The target is a protein containing a cold shock domain (CSD), a small β-barrel fold best known for binding single-stranded nucleic acids. The binder is a nanobody, a single antibody domain of 124 residues that meets its target mainly through three loops, CDR1, CDR2 and CDR3. Every structure and every outcome described here is computed, not measured at the bench, so whether any of these designs really binds is unknown.

Target sequence: MPTGTVKWFNTTKGYGFIAPEGGGSDVFVHISAVERSGLTGLADDQKVSFELAEGRDGRQMASDLKLL

Starting nanobody sequence: QVQLQESGGGLVQAGGSLRLSCATSTHLFNILAIAWFRQAPGKEREFVAVLEVYLDTTDYANSVKNRFTISRDNAKNTVYLQMNSLKPEDTAVYYCAAELTPGDTRLPEDYDNWGQGTQVTVSS

A model of the two together, with the target as the first chain:
Amino acid sequence: MPTGTVKWFNTTKGYGFIAPEGGGSDVFVHISAVERSGLTGLADDQKVSFELAEGRDGRQMASDLKLL
Amino acid sequence: QVQLQESGGGLVQAGGSLRLSCATSTHLFNILAIAWFRQAPGKEREFVAVLEVYLDTTDYANSVKNRFTISRDNAKNTVYLQMNSLKPEDTAVYYCAAELTPGDTRLPEDYDNWGQGTQVTVSS
């Protein structure tokens, strides 16, 4: 199960990014995925587990978030 | 840093159309939002349109809604502003700007990088 640290999340913009554990490209996270996970937002530096889903252009997106 | 270059401005009669281009020095997915602003002589820079790159959504100033369309070509790292039904009030220098950190997309102060501008003149 992938884990990472929230780089930033902005509720006004409706999205943010997670820096994955072990490196690699930041993972995009949409506010709808955060809300479906039972959360109202994500704090900077929050450690999370998540699932990866494919979005537009094959980019990875976070889903099923849990705070760690 | 991101470099932006506008092109496509010029002189056009009222009711006419013009398409502006904003070429970026980087892949568009390195940018959060690209916006168009305009500045008429003696006026402050005003918001025209914005494309949120990751959300793939657009927003417009009320004065240009339904006449202007912002779009992109990811392969060319270019954003466009299609301006239809132009009015003399649309006469201004048009700037594109790139947002690299999250902010208010309607505020010029929240944009990190700017082009040099392209003049659009609409004659009556």

Residues are numbered sequentially along each chain as shown, not by an antibody numbering scheme.

The site is a largely aromatic face of the target. Trp8, Tyr15, Phe17 and Phe28 lie on its strands, along with Asn10 and the positively charged Arg59, while Lys13 sits in a nearby loop. In the starting model, the nanobody's CDR1 places Phe29 against Arg59 and Leu32 against Trp8 and Tyr15. From CDR2, Tyr54 rests on Tyr15, Phe17 and Phe28, Leu55 touches Tyr15, and Glu52 forms a salt bridge with Lys13. From CDR3, Glu99 makes a second salt bridge with Lys13, and Pro102 lies against Trp8, Asn10 and Lys13. This starting design is the first parent. Each mutant changes the current parent, and an edit is carried forward only if the predictions favor it.

## Mutant 1: arginine in place of Tyr54

This CDR2 edit is predicted to be strongly damaging, so the parent is kept. In the parent, the ring of Tyr54 lies against three aromatic residues of the target, Tyr15, Phe17 and Phe28. With arginine there, the model no longer settles on a dependable placement, and no replacement contacts can be read from it. A likely reason is that arginine brings a positive charge, and no aromatic ring, to a spot lined with aromatic side chains.

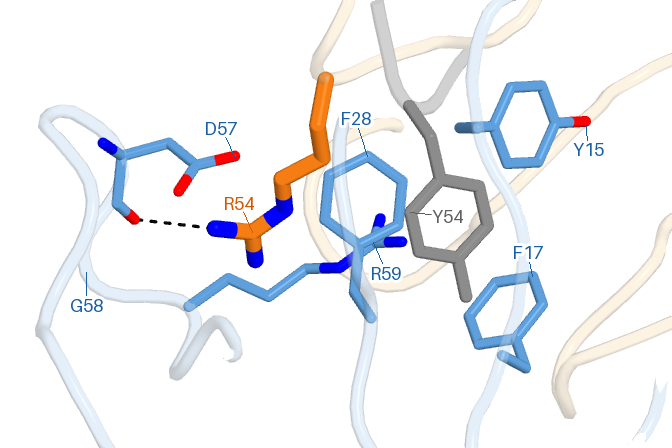
Close-up of arginine in place of Tyr54, with the old side chain in gray, the new one in orange and target residues, including Tyr15, Phe17, Phe28 and Arg59, in blue. The close-ups each come from a single predicted structure, whose polar contacts are dashed; the description keeps to bonds found in a majority of the models.

## Mutant 2: threonine in place of Pro102

Predicted binding is greatly reduced by this edit in CDR3, and Pro102 stays in the parent. The proline touches the target's Trp8, Asn10 and Lys13, which makes it a bridge between the aromatic face and the lysine loop. The threonine mutant has no pose that can be trusted, so the fate of each contact is unclear. Threonine is more polar and lacks proline's compact ring, which probably makes it a poorer partner for Trp8.

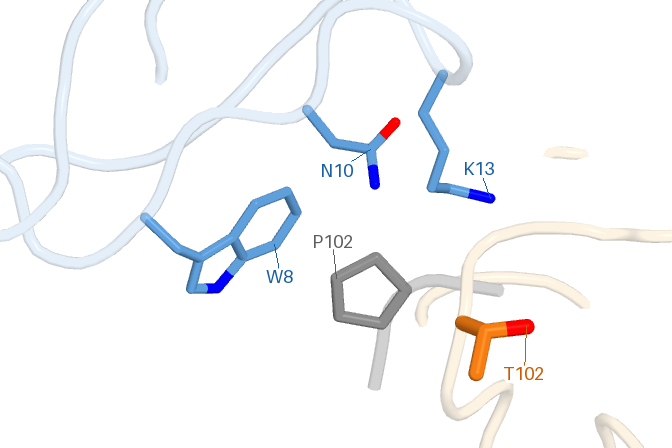
Close-up of threonine in place of Pro102, laid onto the earlier design's pose, with target residues Trp8, Asn10 and Lys13.

## Mutant 3: alanine in place of Tyr54

The modelled interaction gets much weaker, and the parent does not change. This edit returns to the CDR2 position that faces Tyr15, Phe17 and Phe28 on the target. Alanine is uncharged, so it tests what happens when the side chain is simply cut short. The model finds no reliable arrangement for it. The loss probably reflects missing contact area, since a single methyl group cannot cover what a tyrosine ring covers.

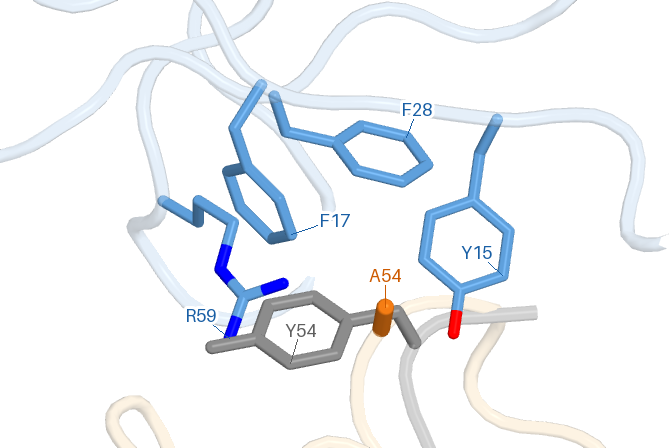
Close-up of alanine in place of Tyr54, with target residues Tyr15, Phe17, Phe28 and Arg59.

## Mutant 4: glutamine in place of Glu99

This edit is computed to be unfavorable, plainly though not drastically, and the parent keeps Glu99. The CDR3 glutamate forms a salt bridge with the target's Lys13. Glutamine is almost the same size and shape but carries no charge, so the edit comes close to removing the charge alone. The mutant's pose is uncertain. Even so, the result suggests that the negative charge opposite Lys13 matters, and not just a polar side chain of the right length.

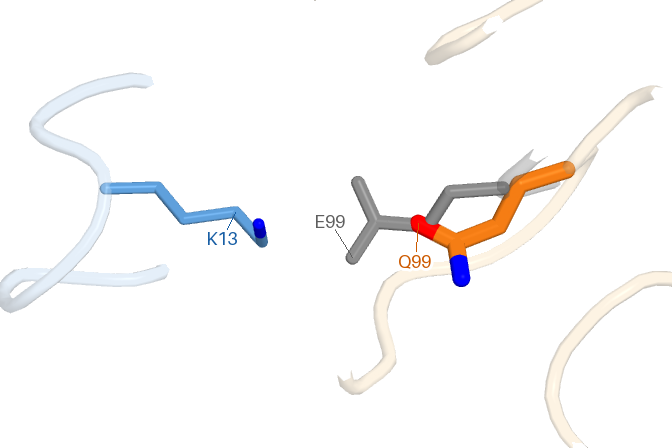
Close-up of glutamine in place of Glu99, with target residue Lys13.

## Mutant 5: histidine in place of Leu32

Histidine at this CDR1 position is predicted to be highly damaging, and the parent stands. Leu32 is a greasy side chain resting on Trp8 and Tyr15 of the target. Once it is replaced, the model offers no firm picture of the interface. Histidine does have an aromatic ring, but it is a polar one, and it probably gives up much of the hydrophobic contact that leucine provides.

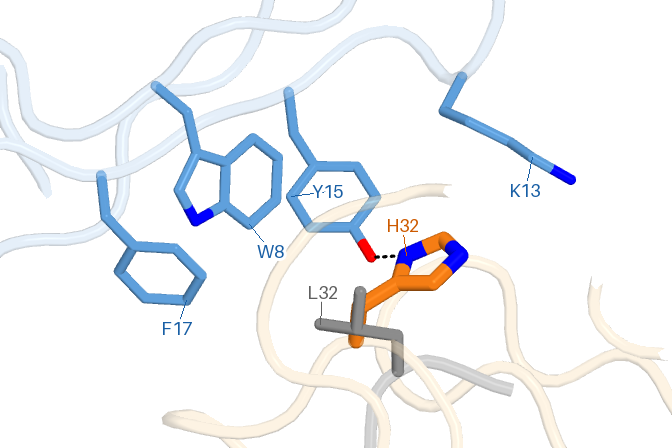
Close-up of histidine in place of Leu32, with target residues Trp8, Lys13, Tyr15 and Phe17.

## Mutant 6: aspartate in place of Leu55

Predicted binding drops sharply with this edit, which is not carried forward. Leu55 sits in CDR2 beside position 54 and lies against the target's Tyr15. Aspartate is shorter and negatively charged, and the model cannot place the mutant with confidence. The probable cause is the swap of a hydrophobic side chain for a charged one next to an aromatic residue.

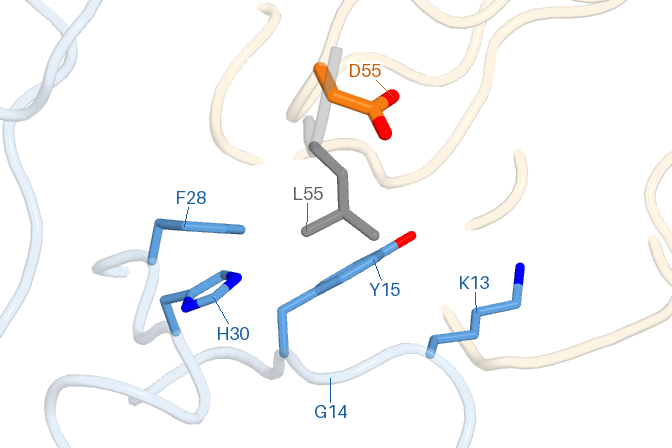
Close-up of aspartate in place of Leu55, with target residues including Lys13, Tyr15, Phe28 and His30.

## Mutant 7: leucine in place of Tyr54

The edit is computed to be very unfavorable, so Tyr54 remains. Leucine is a useful comparison here: unlike arginine it is hydrophobic, and unlike alanine it has real bulk. The parent's tyrosine covers Tyr15, Phe17 and Phe28 on the target, yet the leucine mutant again lacks a trustworthy pose. Taken with the two earlier edits at this position, the result suggests that grease alone is not enough and that a flat aromatic ring is what suits this patch.

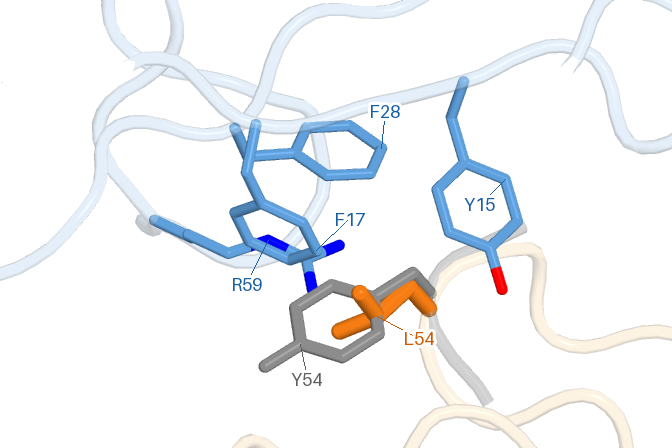
Close-up of leucine in place of Tyr54, with target residues Tyr15, Phe17, Phe28 and Arg59.

## Mutant 8: tyrosine in place of Glu52

The modelled interaction becomes far weaker, and the parent keeps its glutamate. Glu52, in CDR2, forms a salt bridge with the target's Lys13, the same lysine that Glu99 reaches from CDR3. Tyrosine adds an aromatic ring but removes the negative charge, and no settled pose emerges. Losing the charge partner of Lys13 is the simplest explanation, although tyrosine's greater bulk could also contribute.

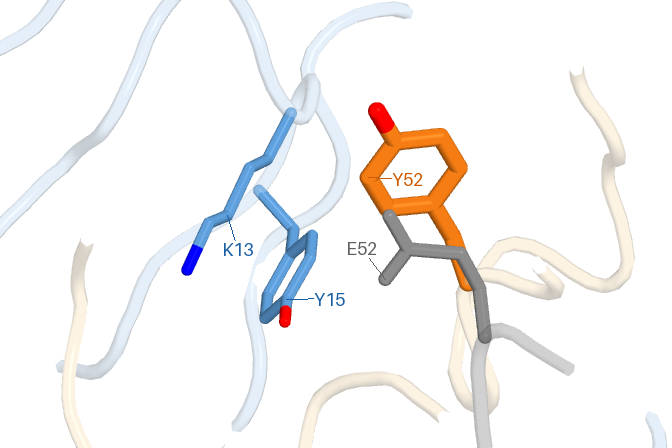
Close-up of tyrosine in place of Glu52, with target residues Lys13 and Tyr15.

## Mutant 9: tryptophan in place of Tyr54

Here predicted binding is clearly improved, and the mutant becomes the new parent. Tyr54 touches Tyr15, Phe17 and Phe28 of the target. Trp54 keeps Phe17 and Phe28, gives up Tyr15 and gains Arg59. The aromatic character of the position is preserved while the ring system grows, and that larger surface probably helps the side chain serve both the phenylalanines and the arginine. From here on, every mutant carries Trp54 unless that residue is itself edited.

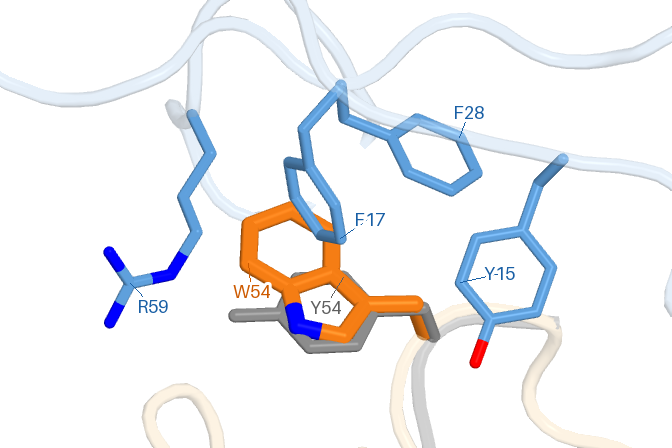
Close-up of tryptophan in place of Tyr54, with target residues Tyr15, Phe17, Phe28 and Arg59.

## Mutant 10: phenylalanine in place of Leu32

The edit is predicted to be severely damaging, and the parent with Trp54 is retained. In this parent, Leu32 of CDR1 reaches Phe17 as well as Trp8 and Tyr15. Phenylalanine is also hydrophobic, so polarity cannot explain the result. The mutant's pose is unresolved, but size is a reasonable suspect: the larger ring may not fit where leucine does.

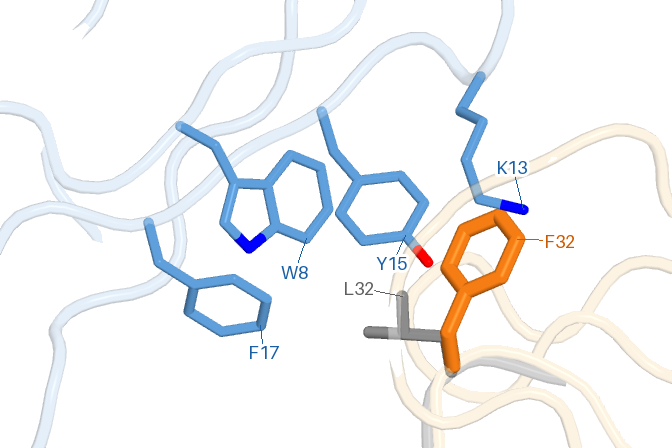
Close-up of phenylalanine in place of Leu32, laid onto the earlier design's pose, with target residues Trp8, Lys13, Tyr15 and Phe17.

## Mutant 11: glutamate in place of Leu32

Predicted binding is again greatly reduced, and Leu32 stays. The edit puts a negative charge where the parent has a hydrophobic side chain against the target's Trp8, Tyr15 and Phe17. No confident contacts can be assigned to the glutamate. A charged group is probably a poor match for these three aromatic neighbors, even with Lys13 elsewhere in the site.

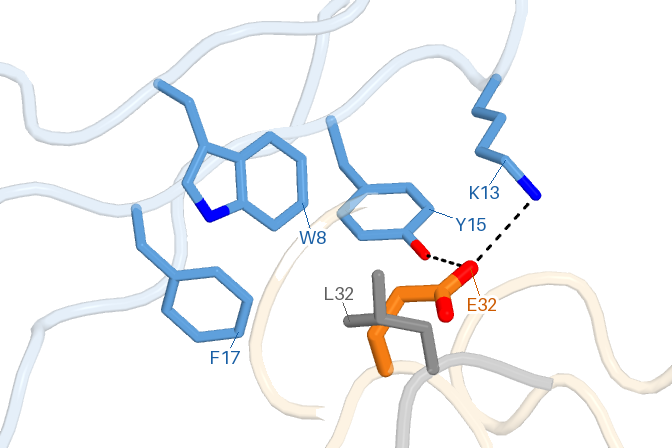
Close-up of glutamate in place of Leu32, with target residues Trp8, Lys13, Tyr15 and Phe17.

## Mutant 12: tyrosine in place of Leu55

This CDR2 edit is computed to be strongly unfavorable, leaving the parent as it is. Leu55 makes one main contact, with the target's Tyr15. Tyrosine could in principle offer that residue an aromatic partner, but the model reaches no secure placement. The new side chain is much larger than leucine and carries a polar hydroxyl, so a problem of fit is plausible.

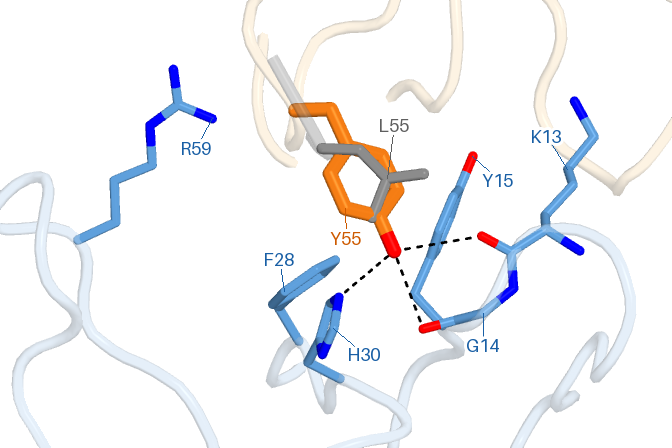
Close-up of tyrosine in place of Leu55, with target residues including Lys13, Tyr15, Phe28 and Arg59.

## Mutant 13: isoleucine in place of Phe29

The modelled interaction gets weaker, by a plain but not large margin, and the parent keeps Phe29. This CDR1 phenylalanine lies against Arg59 of the target. Isoleucine is still hydrophobic but has no aromatic ring, and in the model it makes only marginal contact with that arginine. The loss of contact fits the outcome, and it suggests that a broad, flat side chain serves better beside Arg59.

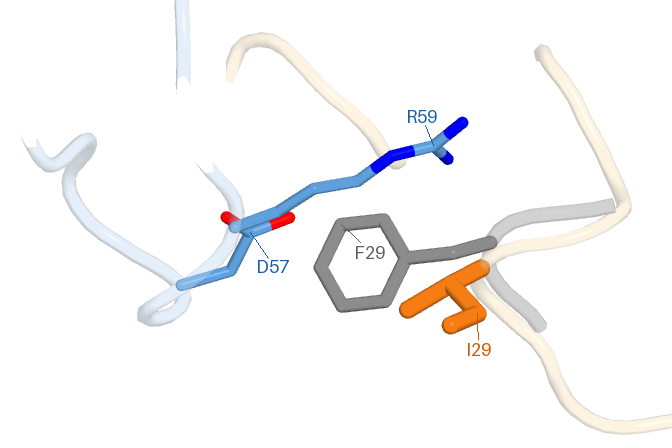
Close-up of isoleucine in place of Phe29, with target residues Asp57 and Arg59.

## Mutant 14: asparagine in place of Asp104

The edit is predicted to be tolerated, with binding essentially unchanged, so there is no reason to adopt it and Asp104 remains. Neither the aspartate nor the asparagine, both in CDR3, holds a lasting contact with the target. The edit removes a negative charge at little change in size, and with no partner in reach, a neutral result is what one would expect.

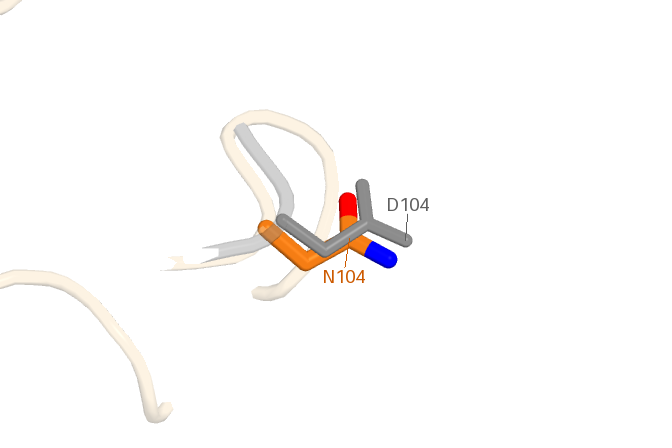
Close-up of asparagine in place of Asp104, where no target residue is close enough to be drawn.

## Mutant 15: threonine in place of Glu99

Predicted binding is reduced, and the parent is unchanged. Glu99 has its salt bridge with the target's Lys13, whereas Thr99 has no steady contact with the target at all. Nearby, Pro102 loses its contact with Lys13, while the backbone of Gly103 gains a hydrogen bond to that lysine. The gain evidently does not make up for the losses. As with glutamine at this position, the missing negative charge is the likely cause.

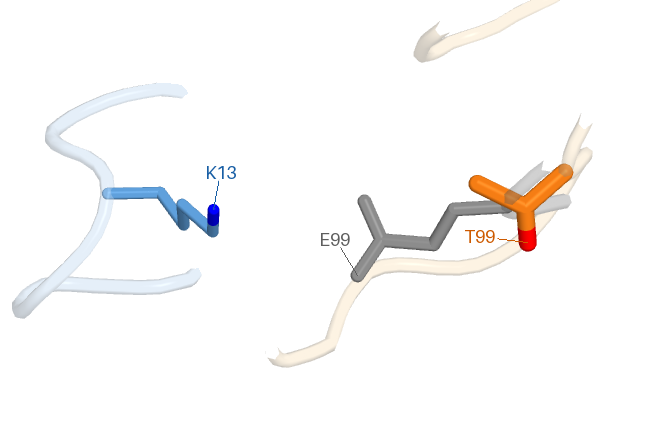
Close-up of threonine in place of Glu99, with target residue Lys13.

## Mutant 16: tyrosine in place of Asp56

This edit is predicted to be advantageous, by a plain margin, and joins Trp54 in a new parent. Asp56, in CDR2, has no stable contact with the target. Tyr56 lies against the target's Arg56 and forms a hydrogen bond to its Asp57. A previously idle position thus becomes part of the interface, and tyrosine's mix of aromatic ring and polar hydroxyl probably suits this pair of neighbors.

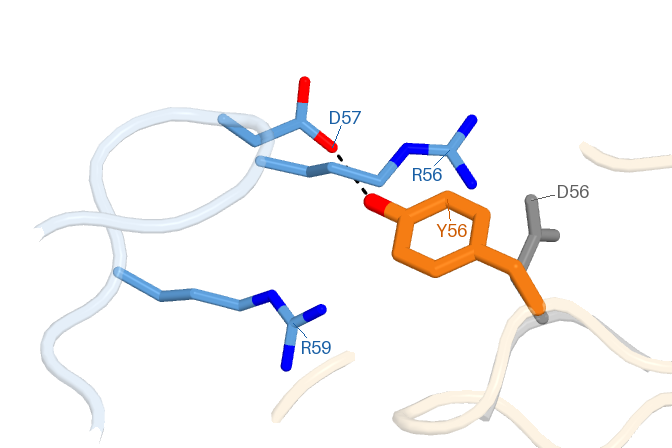
Close-up of tyrosine in place of Asp56, with target residues Arg56, Asp57 and Arg59.

## Mutant 17: proline in place of Gly103

The modelled interaction weakens plainly, and Gly103 is kept. At this CDR3 position, both the glycine and the proline only graze the target's Lys13, so the direct contact hardly differs. The change shows up next door, where Glu99 loses its salt bridge with Lys13 and Pro102 loses its contact with the same residue. Proline is far more rigid than glycine, which may disturb how the loop presents these neighbors.

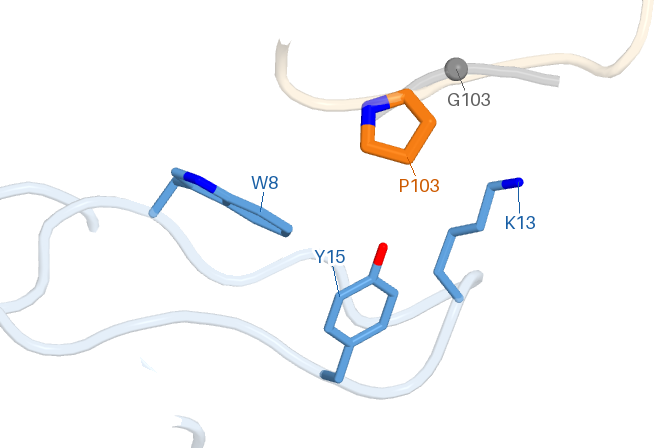
Close-up of proline in place of Gly103, with target residues Trp8, Lys13 and Tyr15.

## Mutant 18: aspartate in place of Thr105

The edit is computed to be favorable, again by a plain margin, and the parent now carries Trp54, Tyr56 and Asp105. Thr105, in CDR3, has only slight contact with the target's Lys13, and Asp105 forms a salt bridge with it. Two other contacts appear as well: Glu52 gains a hydrogen bond to the target's Tyr15, and the backbone of Gly103 gains one to Lys13. The new negative charge facing a positive one is the most direct explanation.

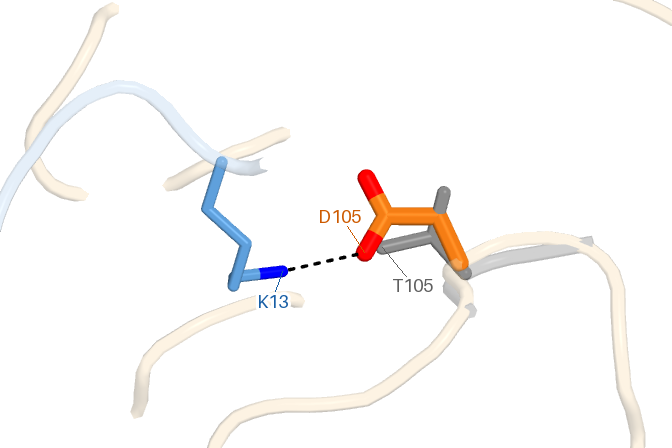
Close-up of aspartate in place of Thr105, with target residue Lys13.

## Mutant 19: valine in place of Trp54

Predicted binding falls heavily, and Trp54 stays in the parent. Val54 still touches Tyr15, Phe17 and Phe28 of the target, but the contact with Arg59 is gone. Other parts of the binder shift too. Phe29 loses Arg59, the framework residue Asn74 loses its hydrogen bond to Asp57, and the backbone of Gly103 loses its bond to Lys13, while Pro102 gains contact with Asn10. Valine is small and not aromatic, so it probably cannot cover the patch as tryptophan does.

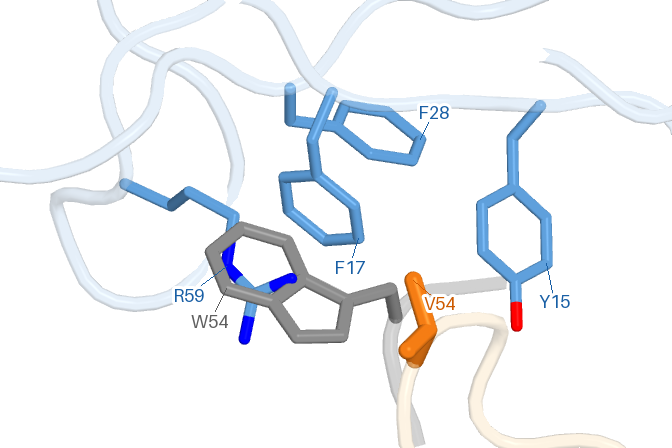
Close-up of valine in place of Trp54, with target residues Tyr15, Phe17, Phe28 and Arg59.

## The best design

The parent left standing is the overall best. It differs from the starting nanobody by three edits: tryptophan in place of Tyr54, tyrosine in place of Asp56 and aspartate in place of Thr105. Its predicted binding is far better than the start's, and its modelled interface is a confident one.

Final nanobody sequence: QVQLQESGGGLVQAGGSLRLSCATSTHLFNILAIAWFRQAPGKEREFVAVLEVWLYTTDYANSVKNRFTISRDNAKNTVYLQMNSLKPEDTAVYYCAAELTPGDDRLPEDYDNWGQGTQVTVSS

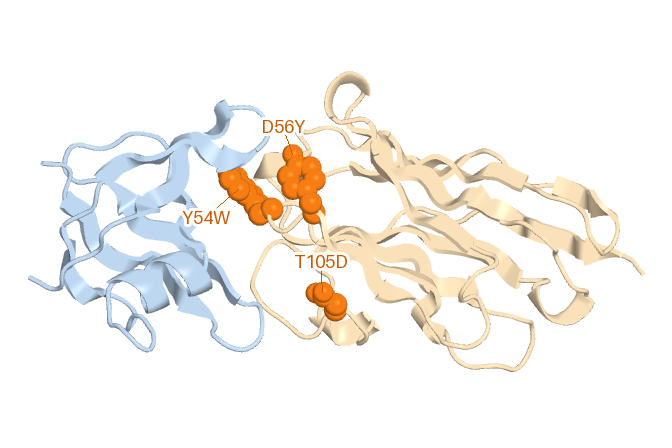
The whole final complex, with the target in pale blue, the binder in pale orange and the side chains that differ from the start shown as orange spheres.

## What this target wants from a binder

The predictions favor a binder that covers the aromatic face and surrounds Lys13 with negative charge. Position 54 is the center of the first task. It calls for a large aromatic side chain, with tryptophan preferred to tyrosine; arginine, alanine, leucine and valine all fare far worse. Positions 32 and 55 favor leucine. Charged replacements do badly at both, and so do bulkier aromatic ones, which suggests that size matters there as well as hydrophobicity.

Around Lys13, the predictions favor acidic side chains at positions 52, 99 and 105. Neutral replacements at 52 and 99 are unfavorable, and adding an acid at 105 helps. Charge is the likely common thread, although position 52 was tested only with the much bulkier tyrosine. Pro102 and Gly103 also appear worth keeping, on the evidence of one replacement each.

At the edge of the site, an aromatic residue is favored at position 29, beside the target's Arg59, and tyrosine at position 56, where it meets Arg56 and Asp57. Position 104 makes no contact, and its one edit changes nothing.

What the predictions advise against is putting charge against the aromatic face, shrinking the side chain at position 54, or removing the acids that face Lys13.